A binder to this site on the phosphatidic acid phosphatase type 2/haloperoxidase domain-containing protein has to grip a long loop in which charged side chains lie among hydrophobic ones. Covering such a surface displaces water from polar groups, which then need new partners.

Target sequence: MSSISKLNDAESHVLQAIQDVAFDAPGVVPTARGLSHFGEHALGWMALSALAAGIDKPRRRQWAGVGVAAFGAHAASVVIKRVVQRRRPDYSYVRVGVKTPSRLSFPSSHSTSTTAFLVAAARVTGNRSFWLGVPVMMASRMVLGVHYPSDTAVGALLGATTAQVVSRLERKTA

Starting minibinder, 68 residues: DKLEVYIYYYDEDDDDYYVESKYGGKTYYAQLWETGLKTLLYVFKDDKDFLEQYENFDPKDIKKYKAQ

Structure prediction before any mutation:
């Protein structure tokens, strides 16, 4: 058994443990599904960024940067998925609660684009409470059984990095 | 309660039929229909009616999911 196969087996047991507590809890799966649909292809985050740019006109450029970060993070995650080719959890004891657009698990595109949005939005608004959404999105992917913990963790790191890169580029071109 | 399996996506590269599996008010998704049934078995291992339908399940009864 390869080292990656042993890792997948170990992480799938973490998913099982999470799901044994949370999957059937009232409101948990419906909320996770809503987050999954909202965050698909980063569209919800880009739409929120566009709305904020329209409402908060003095900071319109910064909100456009938030949308760019969410999209760029999504695009980066898709590229990495095609290189890494990690398959999603496929174990009888892991319940899967949502349809997925592809078999590719690593890194989690939802975690990546969501984290990029939240980190960038926190910077624009000065409100660090946005960071609380990062573990919430990560947990939602694990409860739905569609990603390993490491998929979500690396996704969050990639998203945060993307937000920082976009912020630096925005300052250089301002 | 009826065991139902629907195909919602076909992956031409891997020749895989992604499925939605339903029984007893539960809906689960899987990359392979066998895994979907085994997930239901994990949940409904003590359900006599499920076990009968599981043992007699014919893959020819898998239905195609139609978009609205």

All structures here were modeled, and the effects on binding are computed estimates that no experiment has checked. Each variant was compared with the baseline, the best design up to that point.

## Variant 1: Gln31

Phenylalanine in place of Gln31 was expected to hurt badly. This binder loop glutamine had only grazed the target's Arg87, Asp90 and Arg103. The variant could not be placed reliably on the target, and those faint contacts did not explain why.

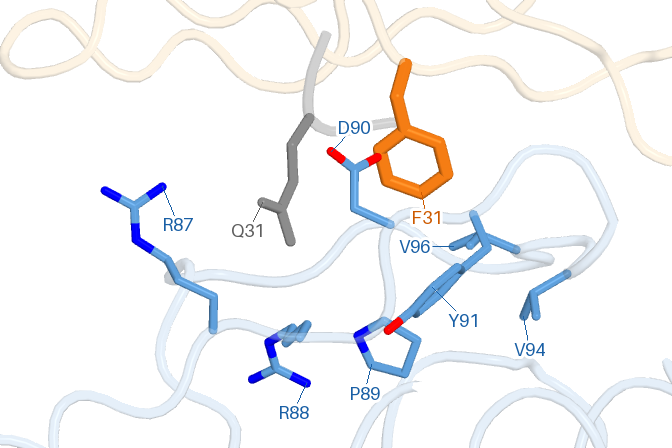
Phenylalanine (orange) in place of Gln31 (gray), overlaid on the earlier pose, with target residues including Arg87, Arg88 and Asp90 in blue. Each close-up shows one of several predicted models, with close polar atoms joined by dashes; the text goes by what most predictions agree on, which may be fewer bonds.

## Variant 2: Tyr42

Leucine in place of Tyr42, on the binder's first helix, was also expected to hurt greatly. The tyrosine had hydrogen-bonded to target Gln16 and rested against target Tyr93. Leucine cannot make that bond, which may be why no dependable complex emerged.

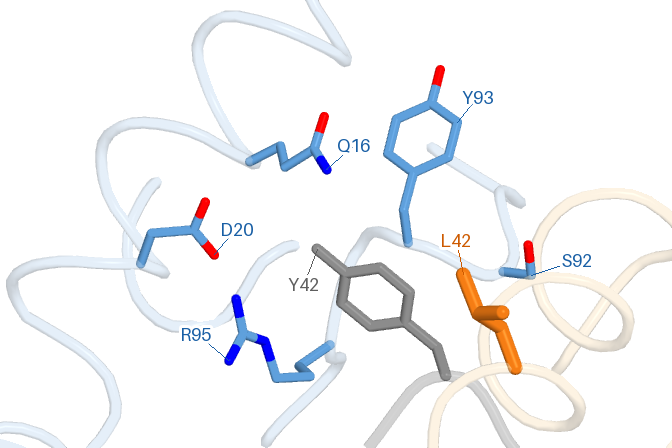
Leucine in place of Tyr42, overlaid on the earlier pose beside target Gln16 and Tyr93.

## Variant 3: Thr39

With tryptophan in place of Thr39, predicted binding suffered severely. This helix threonine had hydrogen-bonded to the backbone of target Ser92 and lain against target Arg95. The variant's position was uncertain, but a bulky indole probably could not fit where a small hydroxyl had reached the backbone.

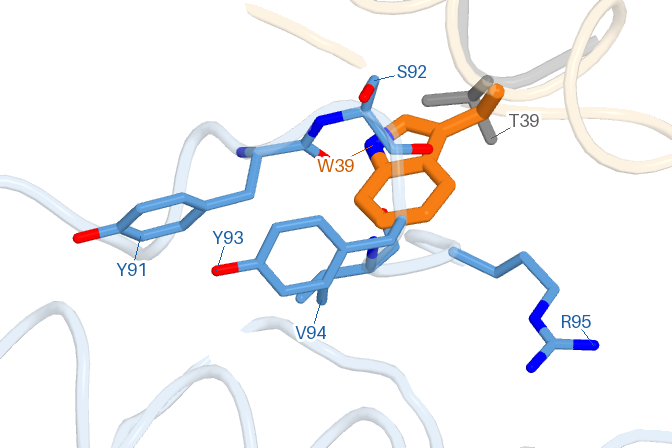
Tryptophan in place of Thr39, overlaid on the earlier pose near target Ser92 and Arg95.

## Variant 4: Tyr18

Glutamine in place of Tyr18, on the second strand, was expected to do considerable harm. The ring had made only glancing contact with target Ser102 and Arg103, yet the model found no convincing arrangement without it. It may have supported the binder's own sheet.

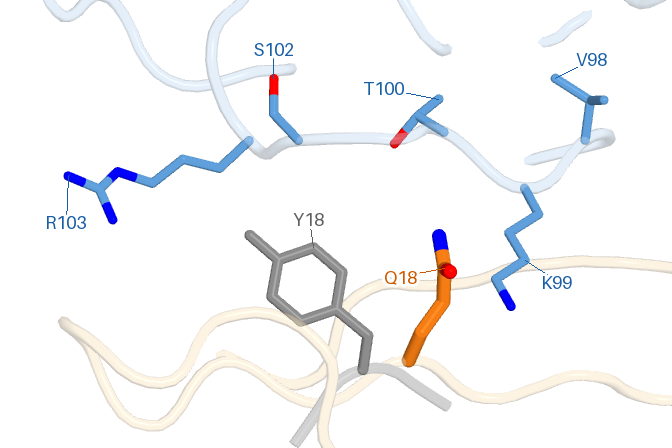
Glutamine in place of Tyr18, with target Lys99, Ser102 and Arg103.

## Variant 5: Tyr65

Putting glutamate in place of Tyr65 was predicted to hurt sharply. The tyrosine, on the fourth strand, had just brushed target Lys99. An acid could in principle pair with that lysine, but no trustworthy complex formed, perhaps because glutamate suits a strand less well.

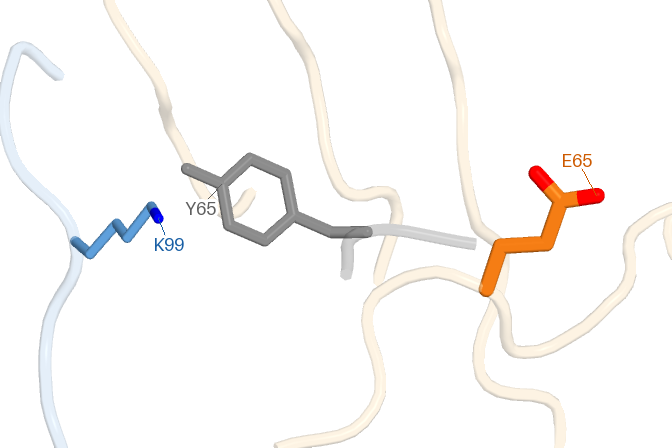
Glutamate in place of Tyr65, overlaid on the earlier pose near target Lys99.

## Variant 6: Lys38

Tyrosine in place of Lys38 carried a large expected penalty. The lysine, on the first helix, had scarcely reached target Ser92, and the variant had no reliable placement. So light a contact left the result unexplained.

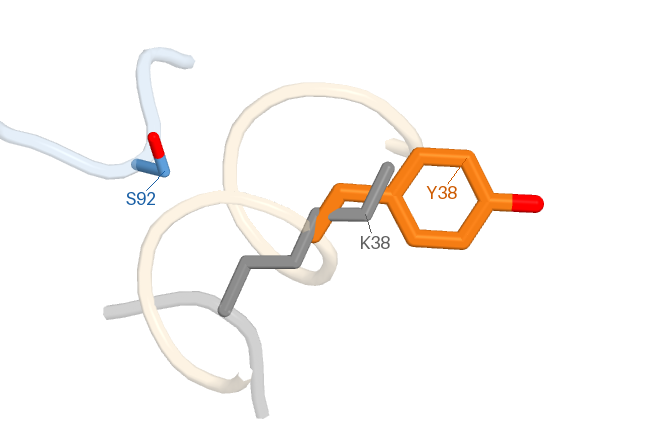
Tyrosine in place of Lys38, overlaid on the earlier pose near target Ser92.

## Variant 7: Tyr42

Phenylalanine in place of Tyr42 was expected to hurt a great deal. It kept a ring that could meet target Tyr93 and removed only the hydroxyl that had bonded to target Gln16, yet the binding geometry became uncertain. Together with the leucine result, this suggested that the starting design depended on that bond.

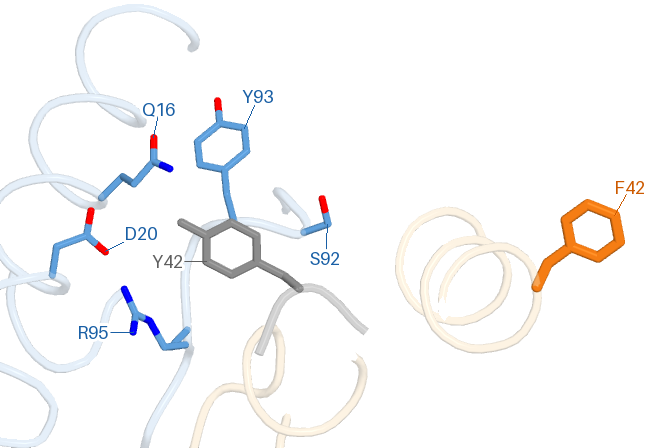
Phenylalanine in place of Tyr42, overlaid on the earlier pose beside target Gln16 and Tyr93.

## Variant 8: Leu32

Asparagine in place of Leu32, in a binder loop, was expected to help. Leucine had only skimmed target Asp90, whereas asparagine hydrogen-bonded to it, plausibly giving the acid a more suitable neighbor.

Elsewhere, binder Tyr18 took over from binder Tyr8 against target Lys99. Binder Gln31 gained packing and a backbone hydrogen bond with target Arg103, while binder Asp14 lost its salt bridge to that arginine. This variant became the baseline.

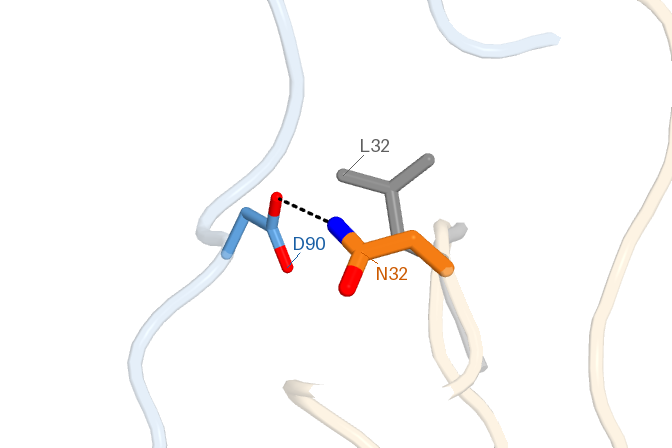
Asparagine in place of Leu32, with target Asp90.

## Variant 9: Lys38

Isoleucine in place of Lys38 was predicted to hurt severely. The lysine had again only brushed target Ser92, and no credible complex was found. With tyrosine also disfavored, the lysine's charge or its compatibility with a helix may have mattered more than its contact.

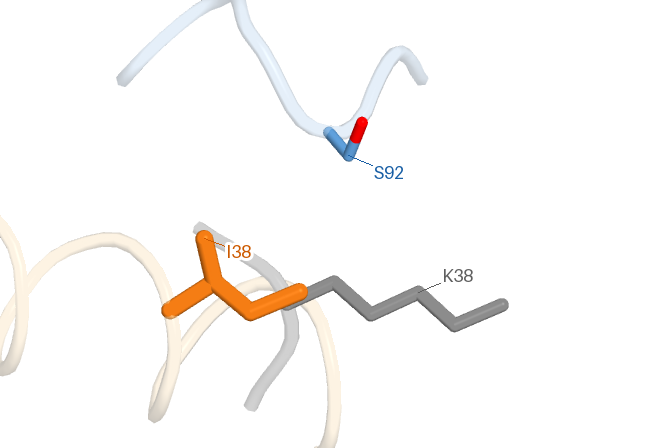
Isoleucine in place of Lys38, with target Ser92.

## Variant 10: Tyr10

Leucine in place of Tyr10, on the first strand, was expected to make little difference. Both side chains only grazed target Pro101, so the ring apparently contributed little in this baseline. Tyrosine stayed.

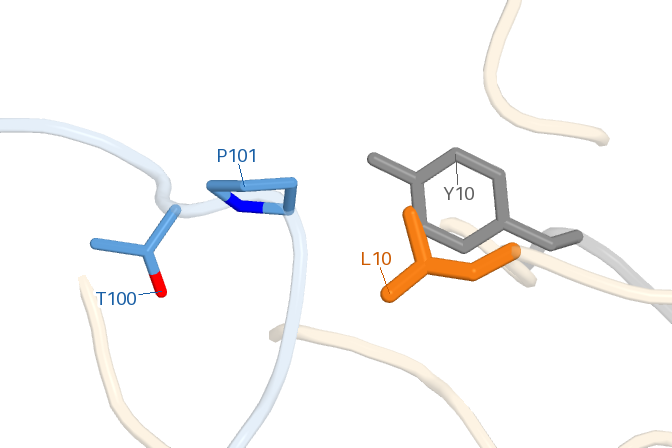
Leucine in place of Tyr10, with target Thr100 and Pro101.

## Variant 11: Asp16

Glutamate in place of Asp16 left predicted binding about the same. In this baseline the second-strand aspartate lightly touched target Pro101, and the longer acid found no lasting partner.

Binder Tyr8 displaced binder Tyr18 at target Lys99, binder Asp14 gained a salt bridge to target Arg87, and binder Gln31 lost its hold on target Arg103. These shifts may have canceled out, and the replacement was not kept.

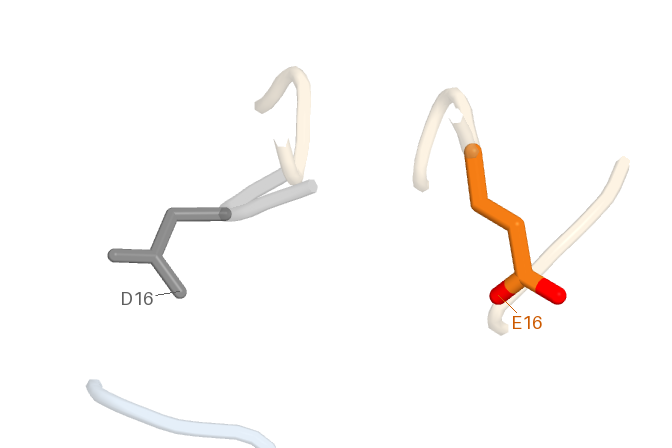
Glutamate in place of Asp16, with the old binder overlaid on the new pose and no target residue close enough to draw.

## Variant 12: Gly25

Aspartate in place of Gly25 was expected to help binding. Neither residue made steady contact with the target from this binder loop. Elsewhere, binder Tyr18 gained a hydrogen bond to target Lys99, and binder Gln31 lost its backbone bond to target Arg103.

The benefit was presumably indirect, perhaps from a stiffer loop or a general attraction to the basic site. The new baseline carried both Asp25 and Asn32.

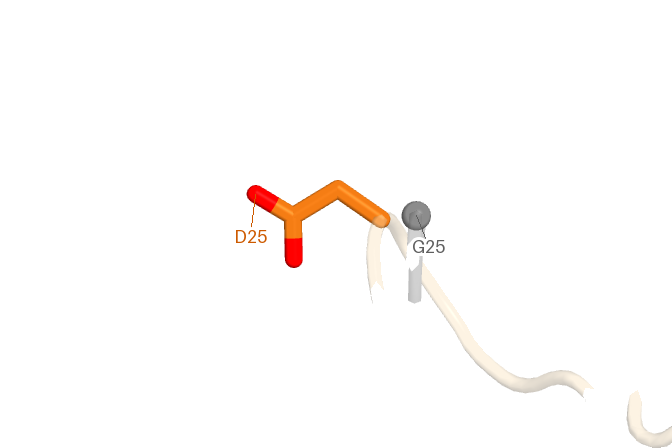
Aspartate in place of Gly25, with no target residue close enough to draw.

## Variant 13: Asp16

Asparagine in place of Asp16 was expected neither to help nor to hurt. The aspartate by now formed a salt bridge with target Arg103, whereas the neutral amide merely brushed target Pro101. Binder Tyr18 also lost its bond to target Lys99.

In possible compensation, binder Tyr10 settled against target Pro101, and binder Gln31 gained a hydrogen bond to target Thr100 and a backbone bond to target Arg103. Aspartate was retained.

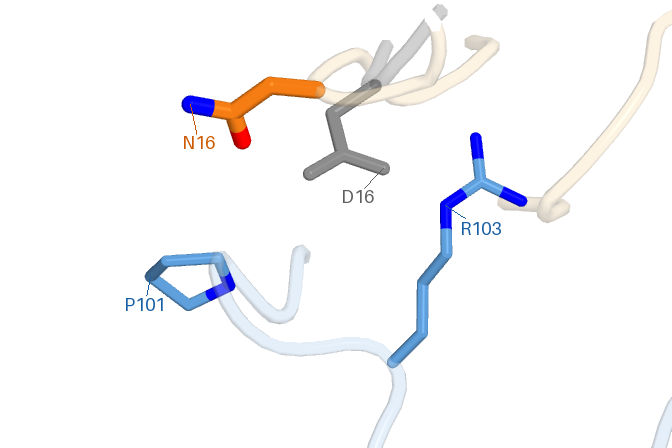
Asparagine in place of Asp16, with target Pro101 and Arg103.

## Variant 14: Tyr17

With isoleucine in place of Tyr17, the prediction hardly moved. Both residues made a backbone hydrogen bond from the second strand to target Arg103, an interaction that needs no ring. Binder Gln31 lost a hydrogen bond to the same arginine at no evident cost. The baseline stood.

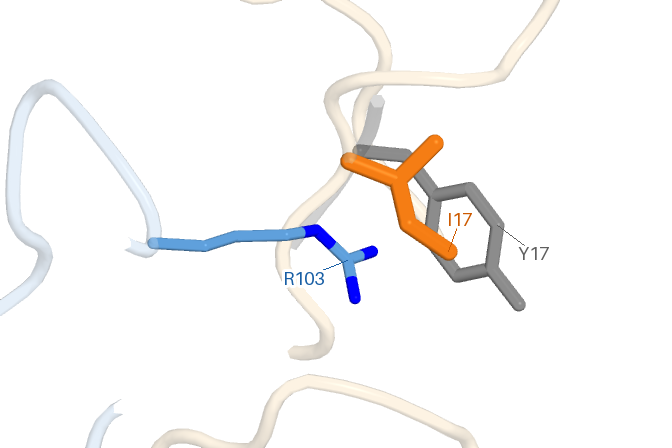
Isoleucine in place of Tyr17, with target Arg103.

## Variant 15: Tyr42

Leucine in place of Tyr42, now alongside binder Asp25 and Asn32, was expected to be roughly neutral. Leucine gave up the bond to target Gln16 but nestled against target Ser92 and Tyr93. Binder Tyr10, Gln31 and Thr35 gained packing with target Pro101, Asp90 and Tyr91, respectively, while binder Tyr17, Tyr18 and Lys26 lost polar links to target Arg103, Lys99 and Asp24.

The same replacement had been very damaging in the starting design, so the improved interface may have relied less on one hydrogen bond. Tyrosine remained in the baseline.

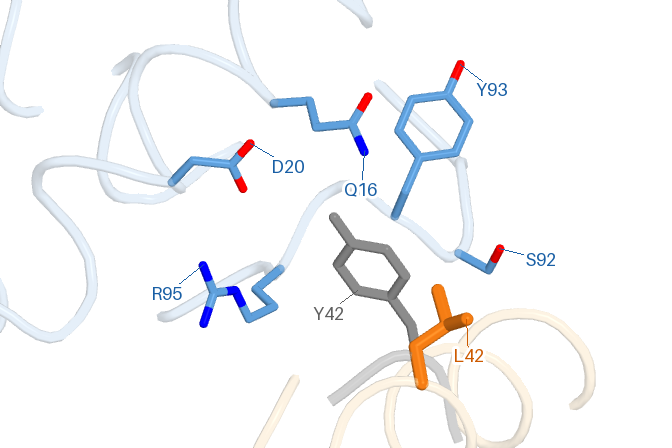
Leucine in place of Tyr42, with target Gln16, Ser92 and Tyr93.

## Variant 16: Gln31

Phenylalanine in place of Gln31, on that same baseline, was expected to help. Glutamine had hydrogen-bonded to and leaned on target Arg103. Phenylalanine lay against target Arg88, Asp90 and Arg103 and made a backbone hydrogen bond to Asp90, its ring plausibly suiting the arginines' flat ends and aliphatic stems.

Binder Tyr10 gained packing with target Pro101 and Ser102, as did binder Thr35 with target Tyr91, while binder Tyr18 lost its bond to target Lys99. The replacement was kept. Its contrast with the first variant suggested that binder Asn32, Asp25 or both had prepared the interface for the ring.

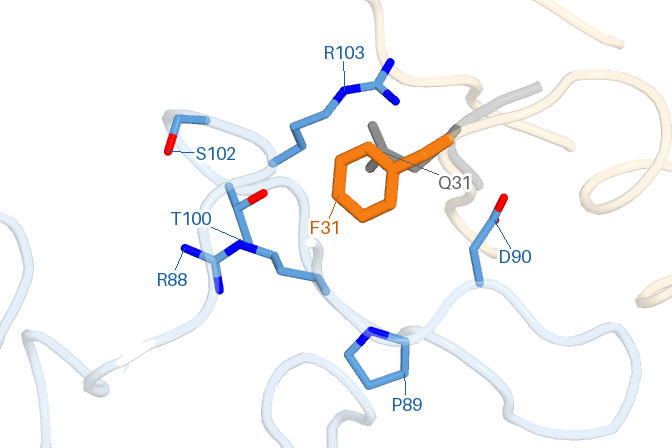
Phenylalanine in place of Gln31, with target Arg88, Asp90 and Arg103.

## What the predictions favored

The best design combined Asp25, Phe31 and Asn32. It was predicted to bind far better than the starting design, with a confidently modeled interface.

Final sequence: DKLEVYIYYYDEDDDDYYVESKYGDKTYYAFNWETGLKTLLYVFKDDKDFLEQYENFDPKDIKKYKAQ

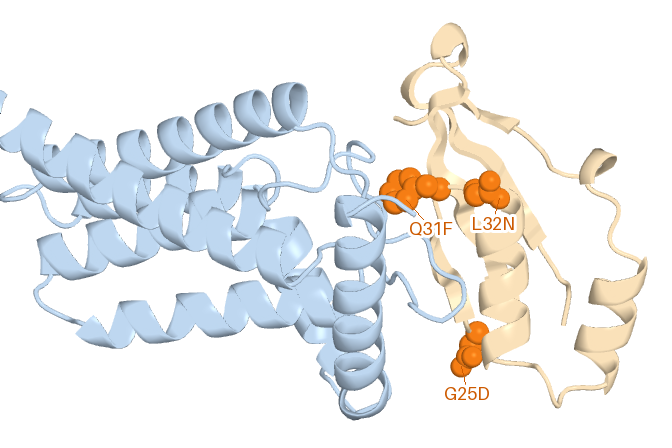
The final complex, with the target pale blue, the binder pale orange and the side chains that differ from the start as orange spheres.

The predictions favored aromatic binder residues spread along the target's loop. Phe31 met target Arg88, Asp90 and Arg103, Tyr18 met target Lys99, and Tyr10 reached target Thr100 through Ser102. Two tyrosines were never varied: Tyr28 covered target Phe23 and Arg95, while Tyr29 lay along target Val96 through Lys99 and paired backbones with Val96.

On the binder's helix, the models favored a small hydroxyl-bearing residue at 39 for the backbone of target Ser92, with Thr35 and Val43 packing nearby. Tyr42 linked target Gln16 and Tyr93, although leucine sufficed in a later baseline. In the binder's loops, an amide at 32 and an acid at 25 were preferred, though neither was among the final design's main contacts. Binder positions 10, 16 and 17 tolerated the replacements tried.

The predictions argued against a bulky ring at binder position 39, hydrophobic replacements for Lys38, and trading Tyr18 or Tyr65 for flexible polar side chains. Most of those warnings came from the starting design alone, and positions 31 and 42 showed that an expected penalty could disappear once the rest of the binder had changed.